# Designing a minibinder for Mu-like prophage protein gp16

The target was Mu-like prophage protein gp16 from Clostridia.

Target sequence: MLKPQQTQRIYAMAARLGVLESGNKNDMLHTIVYRLTQKESIRSLDENEYKTVVSELAERLKLQNLTEPPKPYKKKKYEDSGRGKMSDGQRRKVWQLMYQLEKYDTEPTTAKLGDRLCGIIKKELKIDCTSKQPFRWLTYNQGITLIEKLKKYIDSAAQRRKAGENKS

Starting minibinder: NIMTEEEVYYGFYAIEQLLYEIRTAEGNKEAKEMLIRLKDYAKENGLLTEQMYSMHKNILYAFEYMIEDLEEYEAEKAQ

Computed backbone of the complex, before any changes:
Amino acid sequence: MLKPQQTQRIYAMAARLGVLESGNKNDMLHTIVYRLTQKESIRSLDENEYKTVVSELAERLKLQNLTEPPKPYKKKKYEDSGRGKMSDGQRRKVWQLMYQLEKYDTEPTTAKLGDRLCGIIKKELKIDCTSKQPFRWLTYNQGITLIEKLKKYIDSAAQRRKAGENKS
Amino acid sequence: NIMTEEEVYYGFYAIEQLLYEIRTAEGNKEAKEMLIRLKDYAKENGLLTEQMYSMHKNILYAFEYMIEDLEEYEAEKAQ
């Protein structure tokens, strides 16, 4: 069984890595420990298992450049919708897909692209949003779903264009 | 006076370091309360960044796990 100092080191390294979830014995830390040791309890590790776990966490800290205190970056203010939030990459991809979808629009409208996006989000995800902040209430997983739905919208629009061109 | 954003940021880092140092369940509960007060202070004063909130959550979860483990350890020692 580990000494308190040893379990504390594991949890502190995990906090720096960002791999903890409250009360979840299936969080990323416990998943890593189980994979390496076949044990669910960190306190129950022996000395060799401890060294293996610490070595793995230390390597992850090194690869993520977290062996020192992270420098302050991007002074974005906290918003309450931050847990599991859509990534910047997801947001950029959604806009790219919206522009691709727009080129299949056979009836130019006064509706702004953001309003169309909010309509799709409401239809597909049942979330009300504004065109200024369409992603505010979306999680990372909902961002994945939205991207996949938009790809299907584009495929459907492309098929409708081909069908119209072939009808003579 | 009001703390700067930089002072708040390094305050979270200082509390993170207590994870290595405090060996009792009660001491870790006290440090957890310090963490919560710093987060609330930063939020109320518009100083809390997304980076700081992410740090706060992970440090909080670490304290919760350490308190549970230390309580078990201390109960075994009391027998």

All structures and changes in binding described here were predicted by computation, and none was confirmed by measurement.

## Helix 3 and the target surface around Tyr11

The first mutant combined Y65S and E68W in helix 3. Binder Tyr65 had packed against target Tyr11, Leu20 and His30, with hydrogen bonds to Asp27 and the backbone of Glu21 and Asn24. Binder Glu68 had formed a salt bridge with target Lys25. This mutant was predicted to perform better than the starting design, and it became the reference, the best design so far, on which further mutations were made. Ser65 still touched Tyr11 and Leu20, while Trp68 found no steady partner. The lost contacts did not explain the gain.

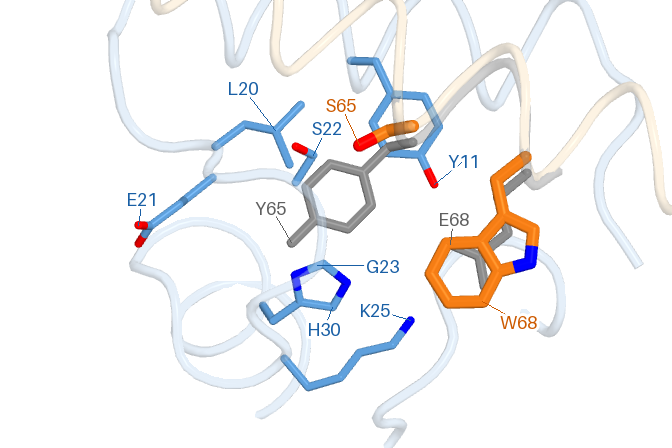
Y65S and E68W near target Tyr11, Leu20, Lys25 and His30, with old side chains in gray, new ones in orange and target residues in blue. The close-ups each come from a single predicted structure, whose polar contacts are dashed; the discussion ignores those that don't recur across predictions.

Next came E50R with Y61M. Binder Glu50 had lain against target Lys76, sharing a backbone hydrogen bond, and binder Tyr61 had covered the target loop of Leu20, Glu21 and Ser22. Predicted binding strength was far lower than for the reference. The mutant could not be placed reliably on the target, so neither mutation could be singled out.

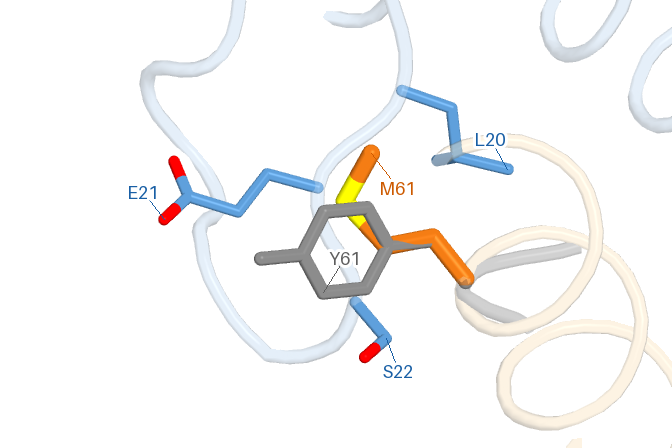
Y61M beside target Leu20, Glu21 and Ser22, with the mutant laid onto the earlier pose.

## Helix 3 and the target's proline- and lysine-rich stretch

E50V was paired with Q51E. Next to Glu50 and its contact with target Lys76, binder Gln51 had hydrogen-bonded to the backbone of target Lys71 and rested on target Tyr73. With these mutations, predicted affinity fell sharply. Neither new residue held a contact, the binder shifted, and its Tyr9 lost a hydrogen bond to the backbone of target Pro70.

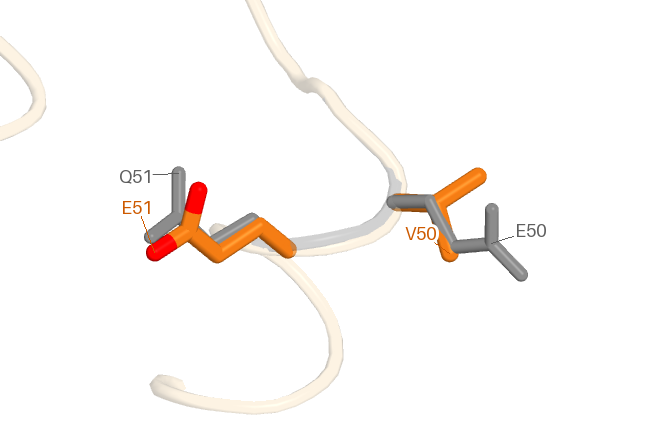
E50V and Q51E, with the old binder laid onto the new pose and no target residue close enough to draw.

Q51E was then tested alone, again replacing the amide that had reached target Lys71 and Tyr73. The mutant was predicted to perform worse than the reference. Glu51 made no lasting contact, and the binder moved. Glutamine can donate a hydrogen bond to a backbone carbonyl and charged glutamate cannot, which may explain the loss. The steeper fall of the double mutant suggested an added cost from Val50 in that setting.

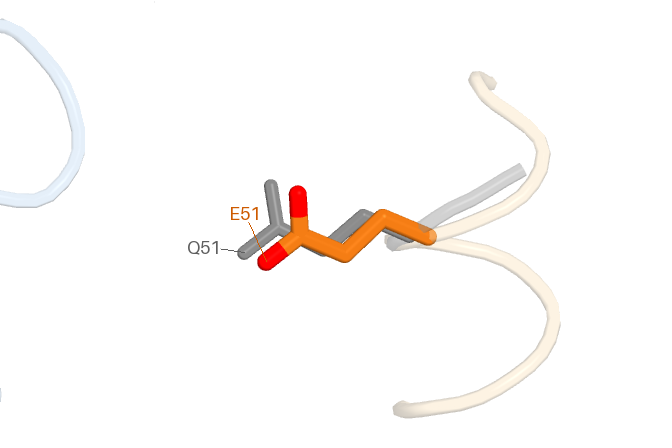
Q51E, with the old binder laid onto the new pose and no target residue in drawing range.

## The two ends of helix 3

Y53F and Y73W changed aromatic residues far apart on the helix. Binder Tyr53 had packed against target Tyr78, and binder Tyr73 against target Pro4. Computed binding strength was far below that of the reference. Phe53 lost its partner, while Trp73 stayed on Pro4 in a shifted complex. Either the missing hydroxyl or the larger ring could have been responsible.

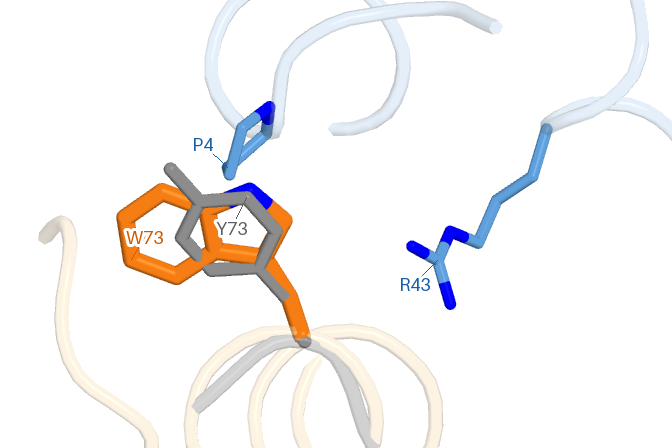
Y73W near target Pro4 and Arg43, with the old binder laid onto the new pose.

W68E restored the original glutamate in place of a tryptophan that had no steady contact. Predicted affinity stayed about where it was, and the reference kept Trp68. The pose changed, and Glu68 did not recover its salt bridge to target Lys25. Because this mutant differed from the start only by Y65S, it pointed to Ser65 as the source of the first gain.

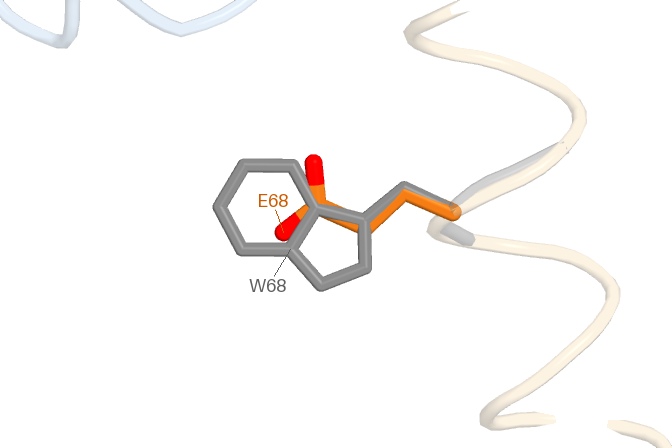
W68E, with the old binder laid onto the new pose and no target residue near enough to show.

## The target helix from Gln8 to Arg16 and its neighboring loop

E16Q removed the charge from binder Glu16, in helix 1, which had formed a salt bridge with target Arg16. The mutant was predicted to perform far worse than the reference. No dependable binding arrangement emerged. Since glutamine is nearly the same size as glutamate, the negative charge was probably what mattered.

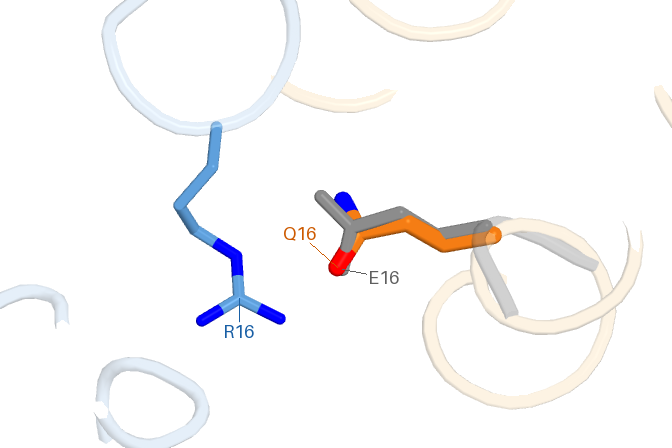
E16Q opposite target Arg16, with the mutant laid onto the earlier pose.

S65D came together with M66V. Binder Ser65 had touched target Tyr11 and Leu20, and binder Met66 had packed against target Gln8 and Tyr11. Binding was predicted to be much weaker than for the reference. Val66 kept both partners, but Asp65 lost Leu20 and sat near the like charge of target Asp27. The binder shifted, and its Ala62 and Asp69 left Tyr11. Charge repulsion was a plausible cause, although a contribution from valine could not be excluded.

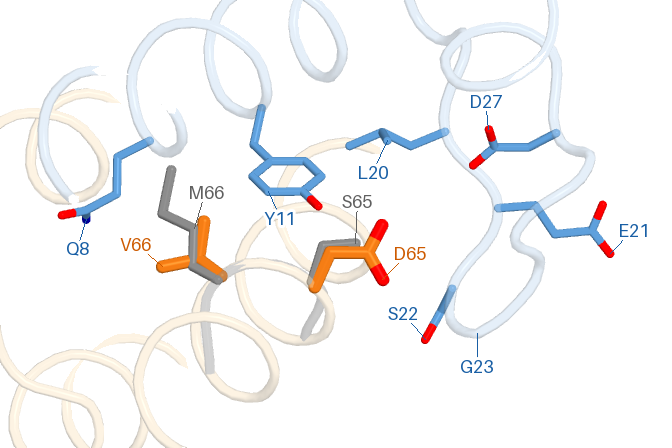
S65D and M66V near target Gln8, Tyr11, Leu20 and Asp27, with the old binder laid onto the new pose.

Y20W enlarged a helix 1 ring that had rested on target Arg9 and Ala12. With this mutation, modelled affinity dropped steeply. Trp20 kept those contacts and also reached target Met13, but the binder moved and its Tyr9 lost the hydrogen bond to target Pro70. The bulkier ring may have gained local packing at the expense of the fit elsewhere.

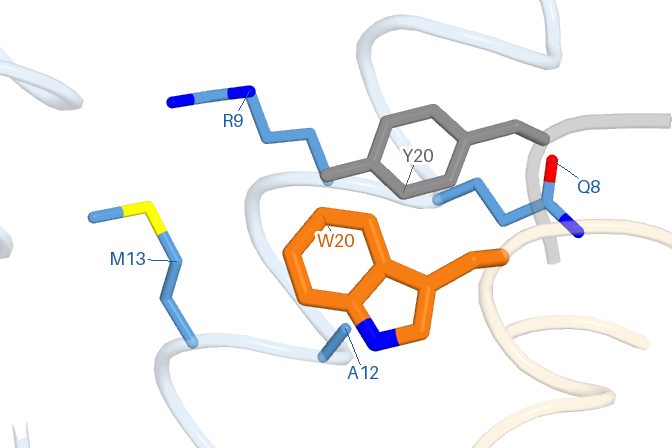
Y20W against target Gln8, Arg9, Ala12 and Met13.

S65F put a ring where the small binder serine had touched target Tyr11 and Leu20. The mutant was predicted to outperform the reference and took its place. Phe65 packed against Tyr11, Leu20 and His30, and in the adjusted pose binder Met66 also reached target Ala12. Both serine and phenylalanine had now improved on tyrosine. One reading was that the site welcomed a nonpolar ring but poorly accommodated a hydroxyl at its tip, despite the hydrogen bonds that group had made.

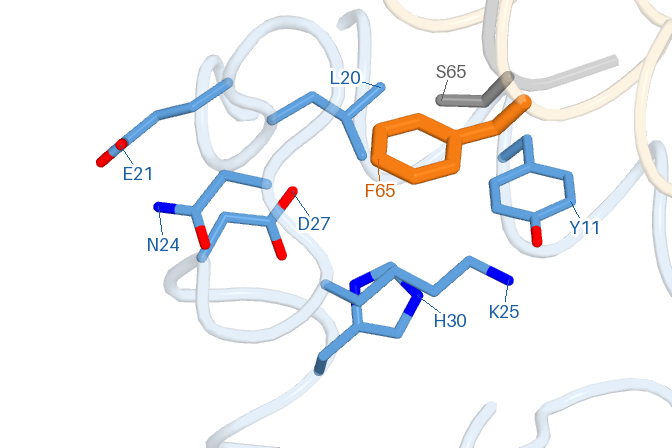
S65F among target Tyr11, Leu20, Asp27 and His30.

## Helix 3 against target Pro4 and Gln8

Y73M replaced the binder ring on target Pro4 with a flexible side chain. Predicted binding strength was far lower than for the reference. Met73 still touched Pro4, so the contacts alone did not account for the loss. A flat aromatic ring often stacks well on proline, which methionine may have failed to imitate. The earlier tryptophan mutant also carried Y53F and could not settle whether another ring would serve.

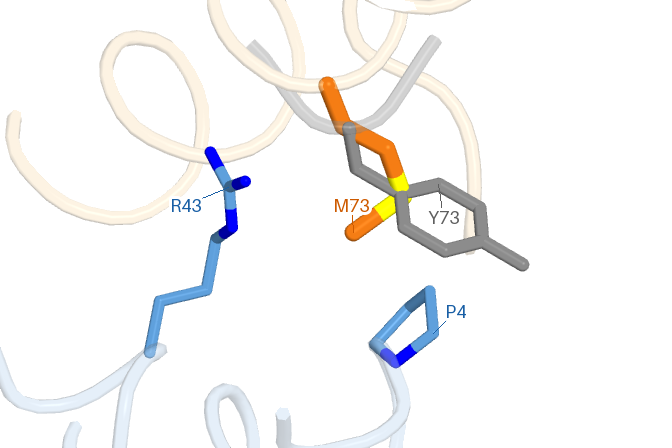
Y73M beside target Pro4 and Arg43.

M66I changed the binder residue lying against target Gln8, Tyr11 and Ala12. With this mutation, predicted affinity rose, and the mutant became the reference. Ile66 kept Gln8 and Tyr11 but gave up Ala12. Being less flexible than methionine, it may have lost less freedom on binding. Branching could not be assumed to suffice, since valine had appeared only in an unfavorable pairing with Asp65.

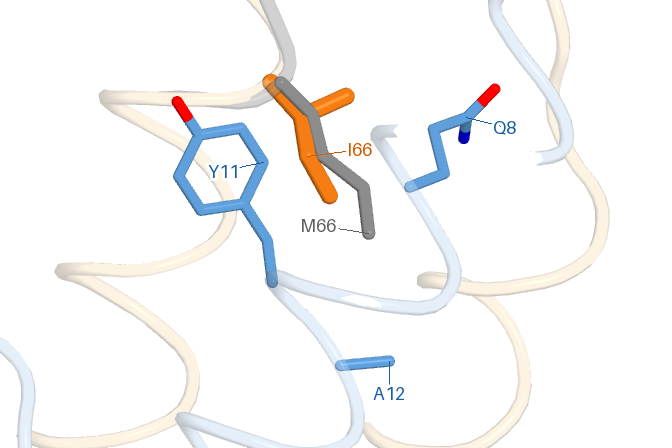
M66I against target Gln8, Tyr11 and Ala12.

## The margins of the interface and adjoining contacts

E50W altered binder Glu50, which in the current reference no longer had a steady partner. The mutant was predicted to perform on par with the reference and was not kept. The binder shifted, but Trp50 found no partner either, suggesting that the large ring had nothing to pack against.

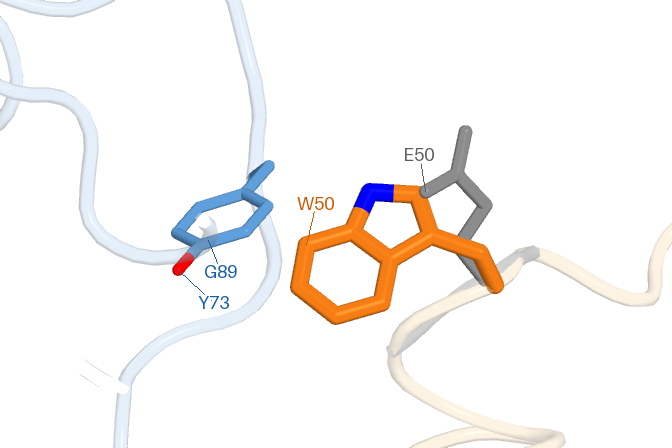
E50W near target Tyr73 and Gly89, with the old binder laid onto the new pose.

E5D was combined with L70D. Binder Glu5, in helix 1, had no lasting contact by then, whereas binder Leu70 had packed against target Pro4. Computed binding strength was lower than for the reference. Neither aspartate engaged the target steadily. Despite some new contacts elsewhere, binder Arg23 lost its hydrogen bond to target Gln8, and binder Asp69 lost its bond to target Tyr11. Replacing nonpolar packing on Pro4 with a charge was the likelier cause, though it was not tested alone.

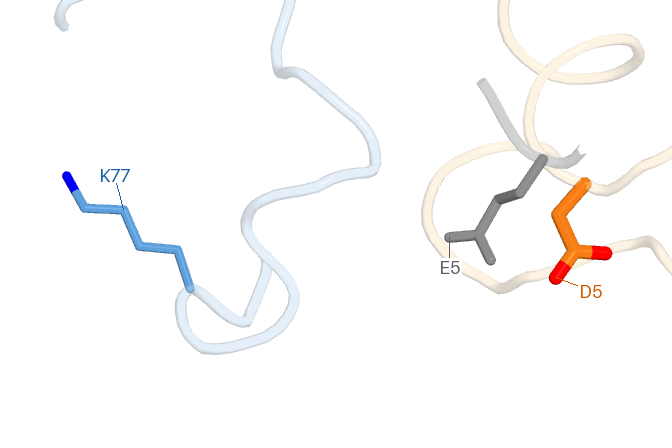
E5D near target Lys77.

E50I and Y61L changed the unengaged binder Glu50 and the binder ring covering target Leu20, Glu21 and Ser22. With this pair, predicted affinity fell. Ile50 stayed unengaged and Leu61 kept the loop contacts, but the binder shifted, breaking the hydrogen bonds from its Glu64 to target Ser22 and its Asp69 to target Tyr11. Both mutants lacking Tyr61 had fared poorly, hinting that the ring helped seat helix 3, although both also changed position 50.

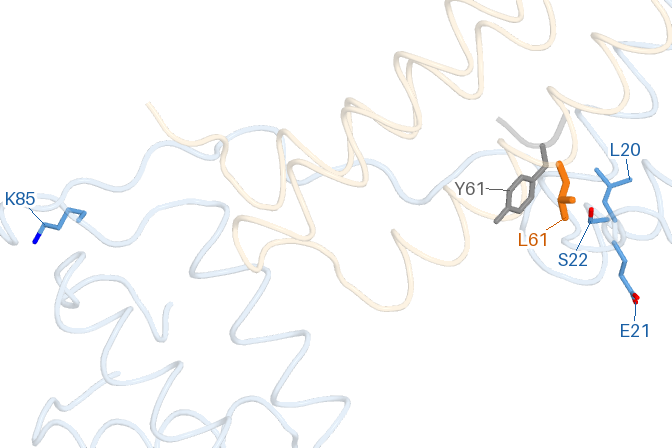
Y61L beside target Leu20, Glu21, Ser22 and Lys85.

K43N lay in helix 2. Binder Lys43 had formed a salt bridge with target Asp80 at the start but had no steady contact in the reference. The mutant was predicted to perform about as well as the reference, which was retained. Asn43 was also unpaired in a shifted pose, so this position seemed to contribute little.

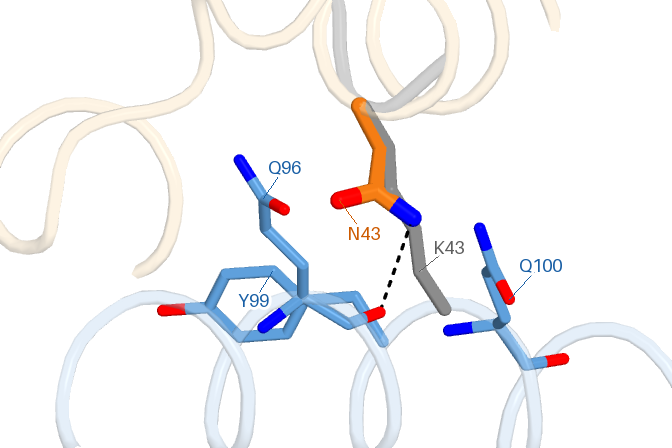
K43N near target Gln96, Tyr99 and Gln100, with the old binder laid onto the new pose.

Y10F removed the hydroxyl from binder Tyr10, a helix 1 residue that had rested on target Pro72. Predicted binding strength was about level with the reference, and the mutation was not adopted. Phe10 kept Pro72 and, as the pose changed, also met target Arg92 and Trp95. The hydroxyl appeared dispensable, and the added contacts brought no clear benefit.

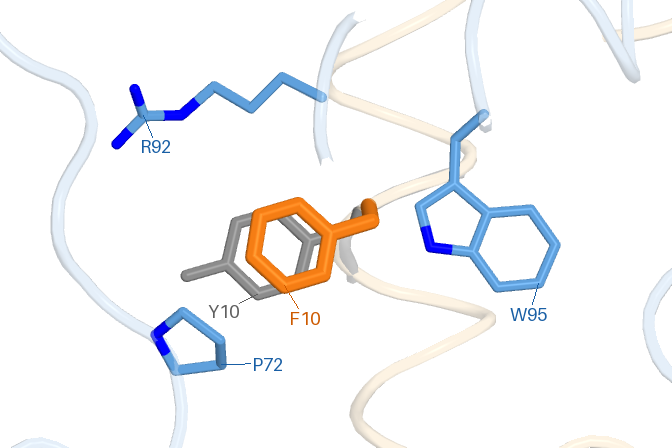
Y10F with target Pro72, Arg92 and Trp95, with the old binder laid onto the new pose.

## The interface as a whole

The best design carried Y65F, M66I and E68W and was predicted to bind far better than the start. In its confidently modelled complex, Trp68 rested against target Lys25.

Final sequence: NIMTEEEVYYGFYAIEQLLYEIRTAEGNKEAKEMLIRLKDYAKENGLLTEQMYSMHKNILYAFEFIIWDLEEYEAEKAQ

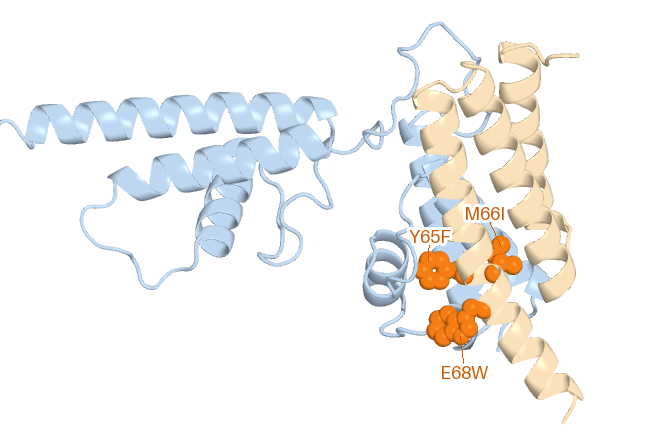
The final complex, with the target in pale blue, the binder in pale orange and side chains that differ from the start as orange spheres.

The predictions favored a nonpolar center on binder helix 3, with phenylalanine at 65 against target Tyr11, Leu20 and His30, and isoleucine at 66 against Gln8 and Tyr11. They favored keeping binder Tyr73 on target Pro4 and, less certainly, Leu70 beside it and Tyr61 on the Leu20 loop. On helix 1, they favored a negative charge at 16 facing target Arg16 and tyrosine at 20 over Arg9 and Ala12. Binder Asp69, Glu72 and Glu76 stayed around target Arg43 but were never varied, and positions 10, 43, 50 and 68 each tolerated the single substitution tested.

The predictions argued against neutralizing binder position 16, enlarging 20, placing glutamate at 51 or methionine at 73 and, on evidence from double mutants, putting aspartate at 65 or 70. Overall, they favored side chains that fitted the existing surface closely over those that merely touched more of it.